# Side-chain changes in a minibinder against an NAD(P)-binding domain-containing protein

The target is an NAD(P)-binding domain-containing protein, represented by this sequence: MKIALVGAHGKVGRLLVPILVDHDAAVTGIVRAEEQLPLVRRLGGEPLLLDVEHSPVDQLTAALGGFDAVVWSAGAGGGDPERTYAVDRDAASRTMDAAAAAGVSRYLMVSWIGSVPDHGVDPDSSFFAYADAKLAADDHLRGTDLDWTILGPGTLTDDDPTGAIRVVGDGADGLDGADDVPGGAASQVSRADVAMVVAQAVRTPATVGRFVRFTAGDTPILEALDR

The starting minibinder is: MSRREREIEEIRREFERLLREIVRLIEYLYDLSKEGSPEERKFYRDLIRKLQVLYLFLRRIHRAIRNLERREDEGDYDEY

A model of the two together, with the target as the first chain:
């Protein structure tokens, strides 16, 4: 499987690349700066220098030709609302459109557990732009004809992996069977477990057309994803 | 490359081989988990979870070995 990974340099992405490579994927890690190329190679991927924030859809389409799947695990990194909208909303949406135009039907996006229309995040909060941008990107992806999956993890931690999660909600909007999102430690999940979830989900046809919201929990990842 | 650097590189390569063998075992068990009694399928799925946790811990150790080799690369990489 040839995978284009946007955000290969990120904390989840750098865990994900070697997992995908070990599972016999050919991973192209998309990065925006030349100093990031060596990390992608060391992780076992092939780097591609491409600034998705400033690339028009035609350039993205040309770059995505020949891949079997796109995985979006990117973000602006916080602190700047304008860049958050430029990356997490606009570049994400252009990349979805580019994947469709390039004939790459499989598209997996890492969102967040609280991405719902009435998420309740205070407009004055530094988190608001992120929540608003992710919701817009989720809506855009659900509106495409792609074989999409949206993953909504809880708060990311550097805790030890457990190999298990709790699915809080599922279905096309991630609300089937949903209860209130647990707060505190119950709303957390390790980055290592998230990386394994991404790696499993991209290869799991049952996740197509689903928004899987999850935290740490007791259901083995393979079972949780294979309804 | 110094002798120590070659030795660390060899250890890292042996870890990579071990990690790939664990993945192959997981994939073999996954194929077995598709058939058999409900009790047998549960046994294979539970074993797969344990091997995935082992795999992820070994990947963490492998990254620690690489960071020792590459101390000049300790800078945090924030985003794509």
């Amino acid at each position: 499987m040839k995978i284009a990974l946007v955000g290969a340099h990120g904390k989840v992405g750098r865990l994900l690349v070697p997992i995908l490579v070990d599972h016999d994927a050919a991973v192209t890690g998309i990065v925006r700066a030349e100093e990031q190329l060596p990390l992608v190679r060391r992780l076992g991927g092939e780097p591609l220098l491409l600034d998705v924030e400033h690339s028009p859809v035609d350039q993205l389409t040309a770059a995505l030709g020949g891949f079997d799947a796109v995985v979006w695990s990117a973000g602006a990194g916080g602190g700047d609302p304008e860049r958050t909208y430029a990356v997490d909303r606009d570049a994400a949406s252009r990349t979805m459109d580019a994947a469709a135009a390039a004939g790459v039907s499989r598209y997996l996006m890492v969102s967040w557990i609280g991405s719902v229309p009435d998420h309740g995040v205070d407009p004055d909060s530094s988190f608001f732009a992120y929540a608003d941008a992710k919701l817009a990107a989720d809506d855009h992806l659900r509106g495409t004809d792609l074989d999409w999956t949206i993953l909504g993890p809880g708060t990311l931690t550097d805790d030890d992996p457990t190999g298990a999660i709790r699915v809080v909600g599922d279905g096309a909007d991630g609300l089937d069977g949903a209860d209130d999102v647990p707060g505190g430690a119950a709303s957390q999940v390790s980055r290592a477990d998230v990386a394994m979830v991404v790696a499993q989900a991209v290869r799991t046809p049952a996740t197509v057309g689903r928004f899987v919201r999850f935290t740490a929990g007791d259901t083995p990842i393979l079972e949780a994803l294979d309804r | 490359m110094s002798r120590r650097e070659r030795e660390i590189e060899e250890i890292r390569r042996e870890f990579e081989r071990l990690l790939r063998e664990i993945v192959r075992l997981i994939e073999y068990l996954y194929d077995l988990s598709k058939e058999g009694s409900p009790e047998e399928r549960k046994f294979y799925r539970d074993l797969i979870r344990k091997l995935q946790v082992l795999y992820l811990f070994l990947r963490r150790i492998h990254r620690a070995i690489r960071n020792l080799e590459r101390r000049e690369d300790e800078g945090d990489y924030d985003e794509y």

All structures and binding outcomes described here are computational estimates, and none has been measured.

## The second helix and the tail

The first mutant combines R59L and Y80Q, and the model finds it far less likely to bind. In the starting design, binder R59 lies against target P18 and forms a salt bridge with target D22, while binder Y80 has no consistent partner. The mutant cannot be placed reliably on the target. Losing the salt bridge is a plausible cause, but the two substitutions are not tested separately.

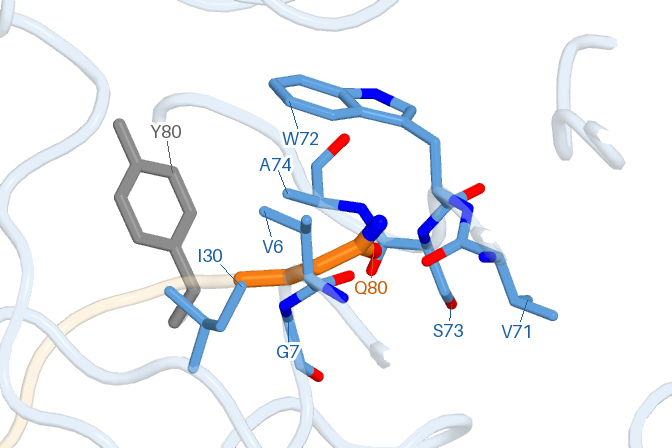
Y80Q overlaid on the earlier pose near target V71, W72 and S73, with the old side chain gray, the new one orange and target residues blue. These views use one predicted model apiece and draw its polar contacts as dashes; only those that persist from model to model count as bonds in the text.

With L56F, predicted binding is weaker than for the starting design. Binder L56 sits in a hydrophobic patch formed by target I19, P161 and M196. Phenylalanine keeps these neighbors and reaches target A192, but the binder shifts and its F57 loses touch with target D160 and P161. The larger ring seems to fit only at its neighbor's expense.

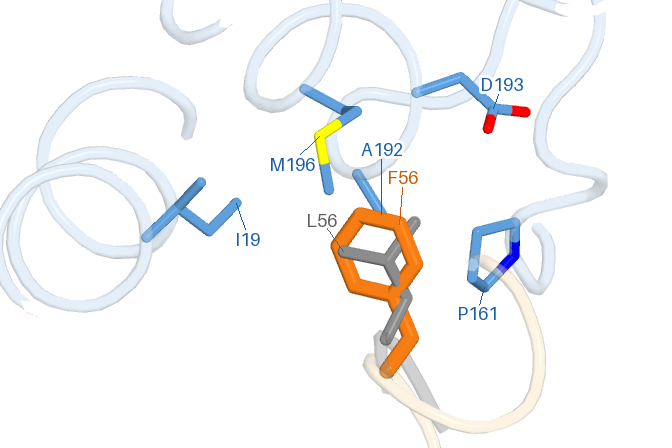
L56F among target I19, P161, A192 and M196.

## Around target D22

R20M, in the first helix, makes predicted binding much weaker. Both arginine and methionine rest against target D22, so the contacts do not explain the drop. Methionine does remove a positive, hydrogen-bonding group from beside an acid, which may contribute.

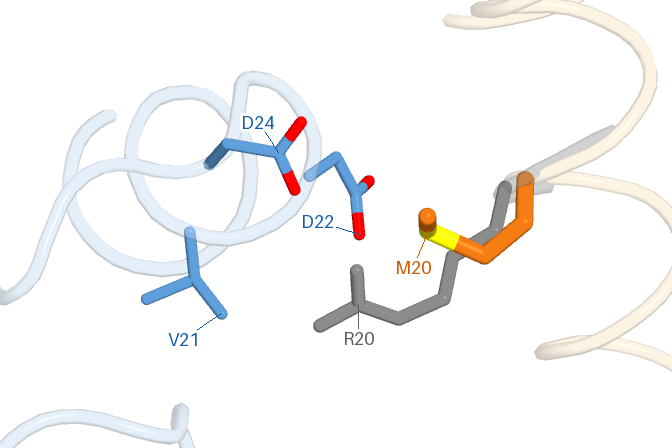
R20M beside target V21, D22 and D24.

A mutant carrying L19F and Y55R is far less likely to bind, by the model. Binder L19 only grazes target D22, whereas binder Y55 hydrogen-bonds to that residue and lays its ring against target I19 and M196. No dependable pose emerges for the mutant. Arginine could pair with the acid but probably replaces the ring poorly, and extra bulk at binder position 19 may also matter.

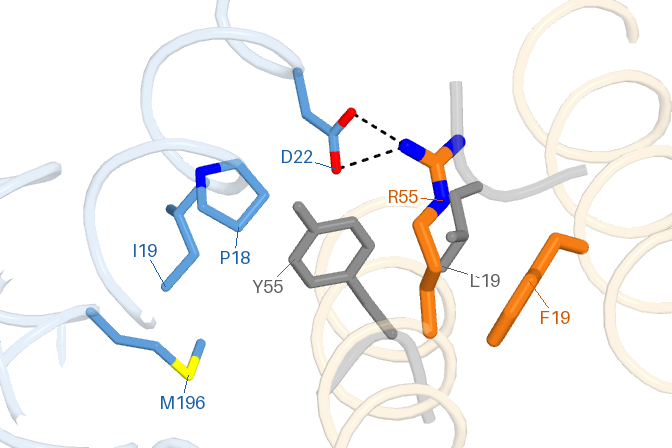
L19F and Y55R with target P18, I19, D22 and M196.

Pairing R20H with E79A leaves predicted binding about the same, and the starting design remains the best design so far. Histidine meets target D22 more lightly than arginine does. In the tail, binder E79 brushes target G75 and G77, and alanine brushes only G75. Unless the substitutions offset each other, binder position 20 does not strictly need arginine, and histidine's polarity may supply something that methionine lacks.

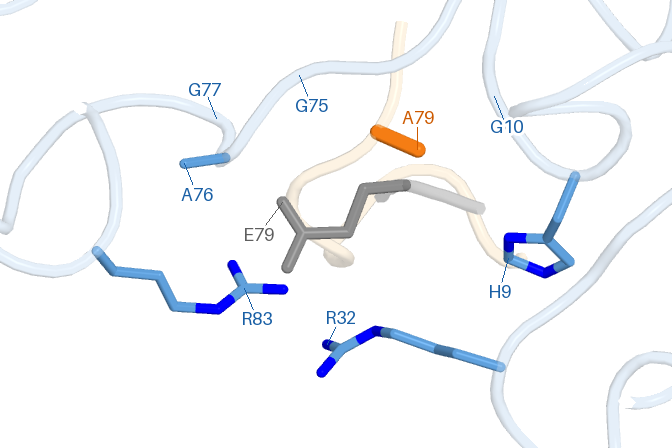
E79A near target G75, A76 and G77.

## Along the target's D160 to A164 loop and M196

Predicted binding becomes far weaker with R49E and F57Y. Binder R49 hydrogen-bonds to the backbone of target T162 and stretches over G163, A164 and P220, while binder F57 leans on target D160 and P161. The model gives the mutant no trustworthy placement. Glutamate may be unwelcome near this acidic loop, although the added tyrosine hydroxyl could share the blame.

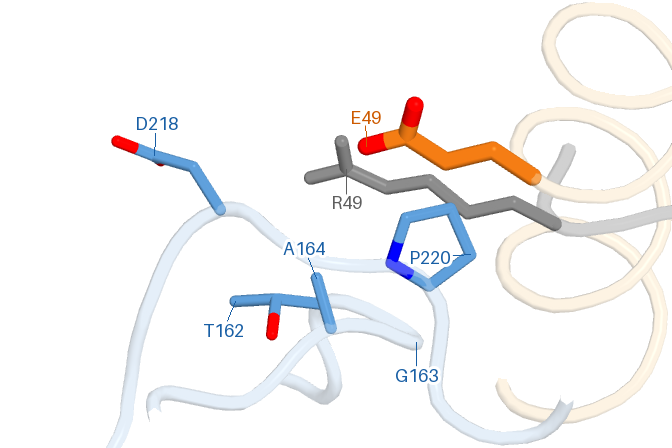
R49E near target T162, G163, A164, D218 and P220.

L56I is about as likely to bind as the starting design, by the model, and is not kept. Isoleucine retains target P161 and meets T162 but leaves I19 and M196. As the binder shifts, its Y55 loses target I19, while its R24 gains a salt bridge with target D24 and its Y30 a hydrogen bond with target D226. These changes may roughly cancel, suggesting that the site tolerates another aliphatic side chain of leucine's size.

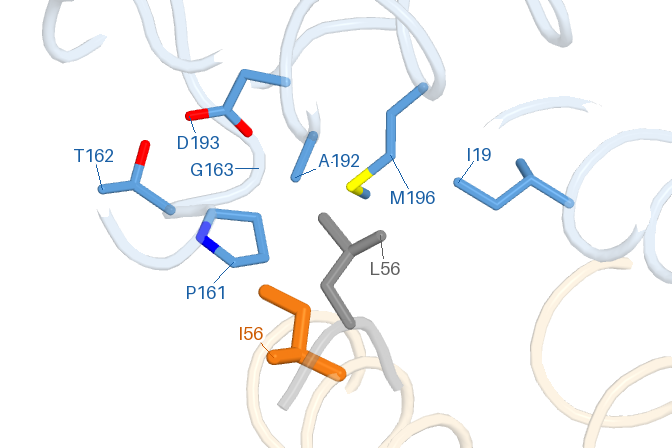
L56I with target I19, P161, T162 and M196.

R49K and Q52E together give much weaker predicted binding. Lysine stays against target A164 and P220 but lacks arginine's hydrogen bond to the target T162 backbone. At binder position 52, glutamate trades glutamine's contact with target M196 for a hydrogen bond to target Q200. Putting a charge beside a hydrophobic surface may cost more than that bond returns, though neither substitution is isolated.

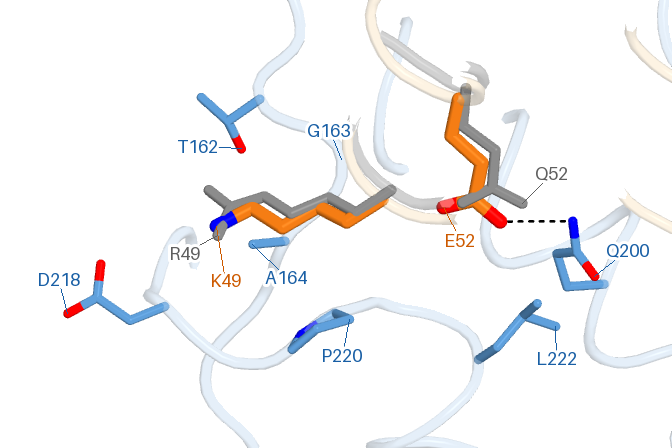
R49K and Q52E near target T162, A164, Q200 and P220.

On its own, Y55I makes the design far less likely to bind in the model, and its pose becomes uncertain. Tyrosine here does two jobs: its ring covers target I19 and M196, and its hydroxyl can bond to target D22. Isoleucine is shorter and has no polar group, so hydrophobic character alone appears insufficient.

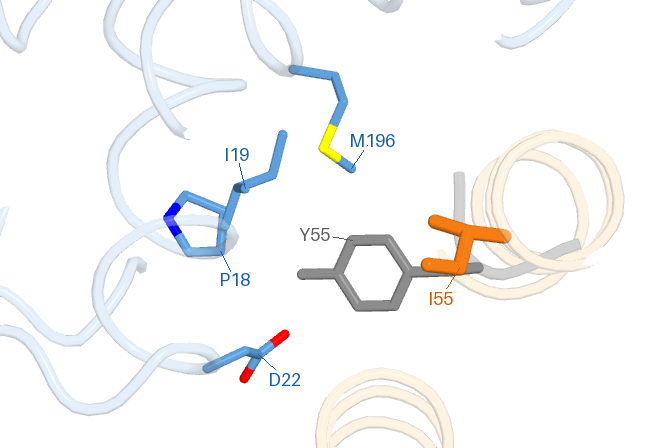
Y55I overlaid on the earlier pose beside target P18, I19, D22 and M196.

## The edges of the interface

E27I, in the first helix, leaves predicted binding essentially unchanged and is not carried forward. Binder E27 forms a salt bridge with target R203 but also sits near the negative charge of target D24. Isoleucine makes no lasting contact. Removing an attraction and a repulsion together may explain the even result.

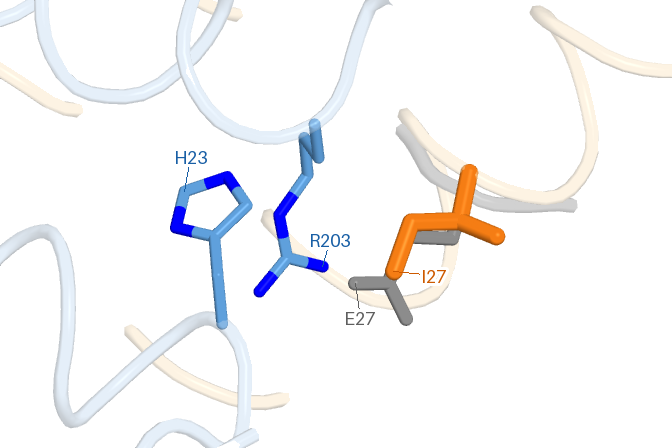
E27I near target H23 and R203.

The model also sees little difference with E79R, so the starting design stays. Where glutamate skims target G75 and G77, arginine lies against target F127. Arginine's flat end group can suit an aromatic ring, but the new contact brings no evident benefit. Together with the earlier alanine, this suggests a permissive position in the tail.

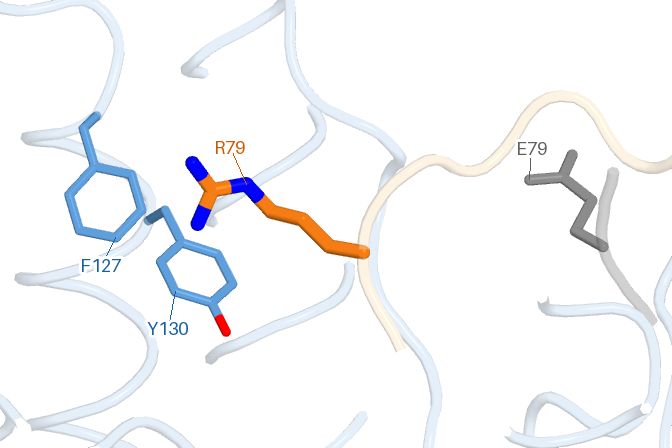
E79R near target F127 and Y130, with the old binder overlaid on the new pose.

Reversing a charge with E27R weakens predicted binding. Arginine forms a salt bridge with target D24, rests on target H23 and hydrogen-bonds to its backbone. However, target R203, formerly a salt-bridge partner, now faces another positive charge. Since isoleucine gives up the original bridge without harm, the new repulsion is a likelier cause than the lost attraction.

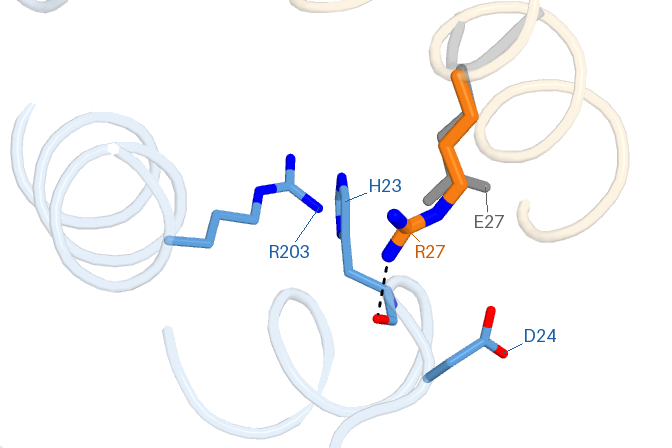
E27R among target H23, D24 and R203.

## The hydrophobic patch and its D22 border

L56Y produces far weaker predicted binding. Tyrosine keeps target P161 and reaches L15 and A192, but gives up leucine's contacts with target I19 and M196. Neighboring binder Y55 also comes away from target M196. Both aromatic replacements thus fare worse than leucine or isoleucine, probably because of bulk, and a hydroxyl in nonpolar surroundings may add a further penalty.

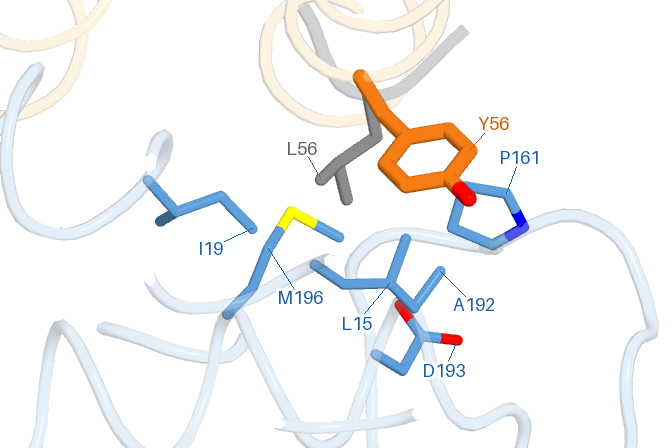
L56Y with target L15, I19, P161, A192 and M196.

L19A produces stronger predicted binding, and this mutant becomes the best design so far. Leucine and alanine at this first-helix position both make only glancing contact with target D22, so the contacts offer no explanation. A smaller side chain might let nearby binder residues settle more comfortably, but that is conjecture.

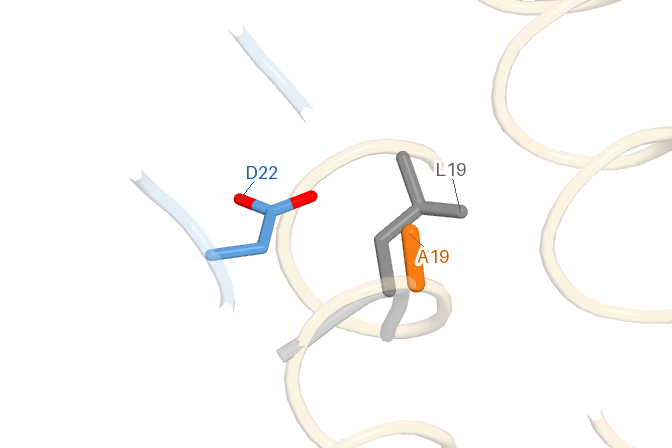
L19A beside target D22.

## Between target M196 and the P220 to D226 stretch

Adding Y30E and Q52R to the L19A design makes it much less likely to bind, by the model. Beforehand, binder Y30 rests on target L222 and binder Q52 on target M196; afterward, there is no reliable pose. Each substitution brings a charge to a hydrophobic partner, so either or both could be responsible.

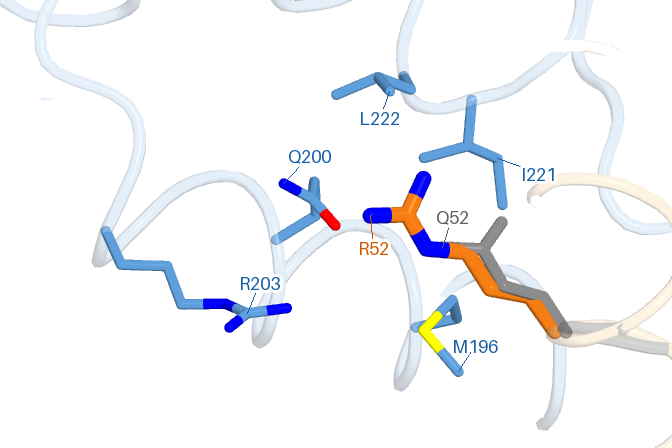
Q52R overlaid on the earlier pose near target M196, Q200, R203 and L222.

With R49K and Y55H, predicted binding is weaker than for the L19A design. Lysine keeps target G163, A164 and P220 but again lacks the hydrogen bond to target T162. Histidine preserves the bond to target D22 and the contact with I19, yet no longer reaches M196. The binder also shifts, and its R20 loses a salt bridge with target D22. Poorer coverage of target M196 may contribute, though the effects cannot be separated.

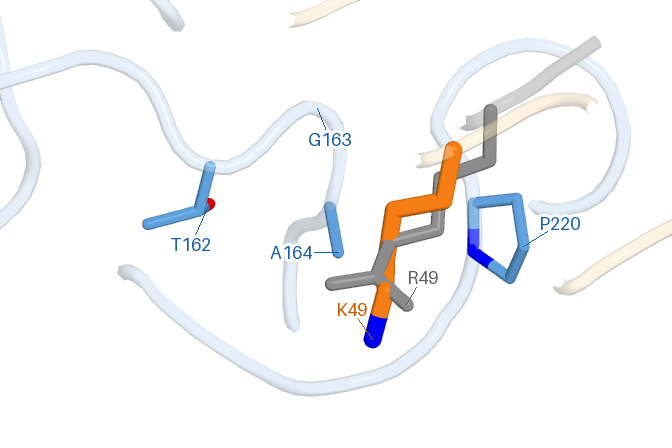
R49K beside target T162, G163, A164 and P220.

The combination of R49I and Q52T is more likely to bind, by the model, and both substitutions join L19A in the best design so far. Isoleucine holds on to target A164 and P220 without arginine's hydrogen bond, so that bond is dispensable in this setting. Threonine keeps glutamine's contact with target M196 and picks up target G163, which arginine previously touched. Compact, uncharged side chains may fit this surface more closely, but the credit belongs to the pair.

The pose shifts as well: binder R20 loses its salt bridge with target D22, binder L56 leaves target I19, and binder Y30 meets target E223 and hydrogen-bonds to target D226. That last bond also appears in mutants with weaker predicted binding, so it cannot account for the gain by itself.

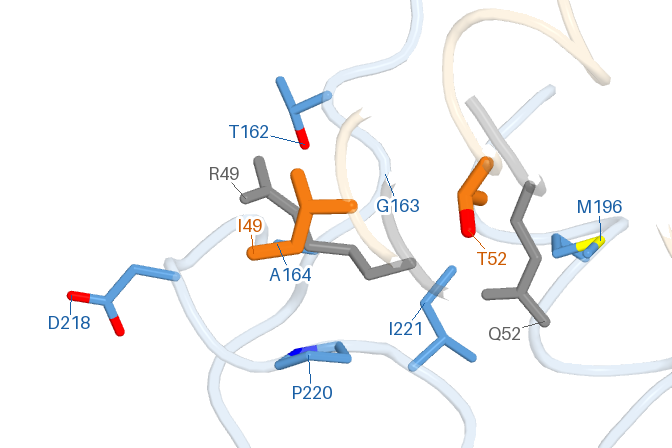
R49I and Q52T with target G163, A164, M196 and P220.

## Near target P18 and R42

R59F with N67E weakens predicted binding relative to the best design so far. Phenylalanine keeps target P18 and adds L15 but cannot form arginine's salt bridge with target D22. Binder N67 has no regular partner, and glutamate there only just reaches target R42. The binder moves, its R66 gaining a hydrogen bond to the target R42 backbone while its L56 loses target A192. Both mutants that make binder position 59 hydrophobic fare poorly, which points to the salt bridge, although each carries a second substitution.

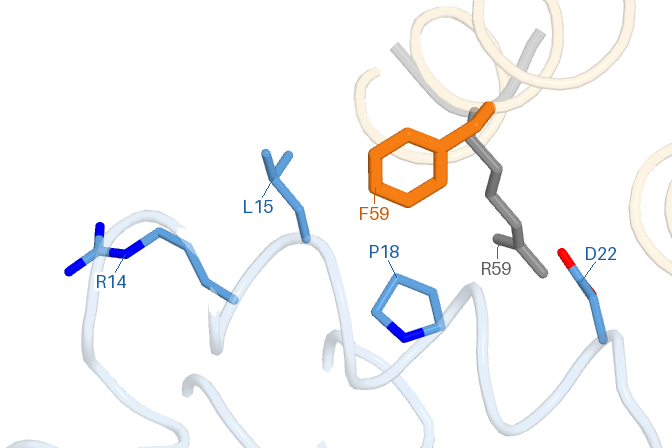
R59F near target R14, L15, P18 and D22.

## The whole interface

The best design overall carries L19A, R49I and Q52T. Its predicted binding is far stronger than that of the starting design, and its interface is modelled with confidence.

Its sequence is: MSRREREIEEIRREFERLAREIVRLIEYLYDLSKEGSPEERKFYRDLIIKLTVLYLFLRRIHRAIRNLERREDEGDYDEY

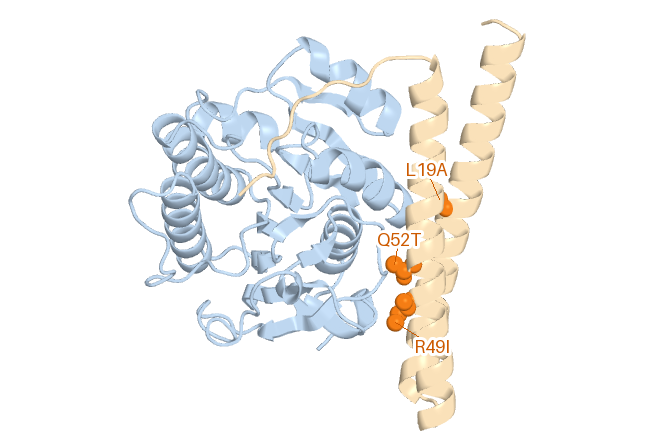
The final complex, with the target pale blue, the binder pale orange and side chains that differ from the start shown as orange spheres.

The predictions favor a binder whose second helix covers the hydrophobic surface around target I19, P161 and M196. Binder position 55 does best with tyrosine, which combines a broad ring with a hydrogen bond to target D22. Position 56 suits leucine or isoleucine and disfavors the aromatic rings tried. At positions 49 and 52, the preferred pair is isoleucine and threonine. Every mutant that introduces a different charged residue at either position has weaker predicted binding, though always alongside another substitution.

Around target D22, the predictions favor keeping polar partners: arginine at binder position 59, and arginine or perhaps histidine, rather than methionine, at position 20. Alanine is preferred to leucine at binder position 19, for reasons the contacts leave open. The final model also retains binder Y30 against target L222, binder F57 against target P161, and a salt bridge from binder R60 to target D160, although none is tested alone. At the edges, binder position 79 tolerates varied side chains, while position 27 accepts glutamate or isoleucine but is best kept free of a positive charge facing target R203.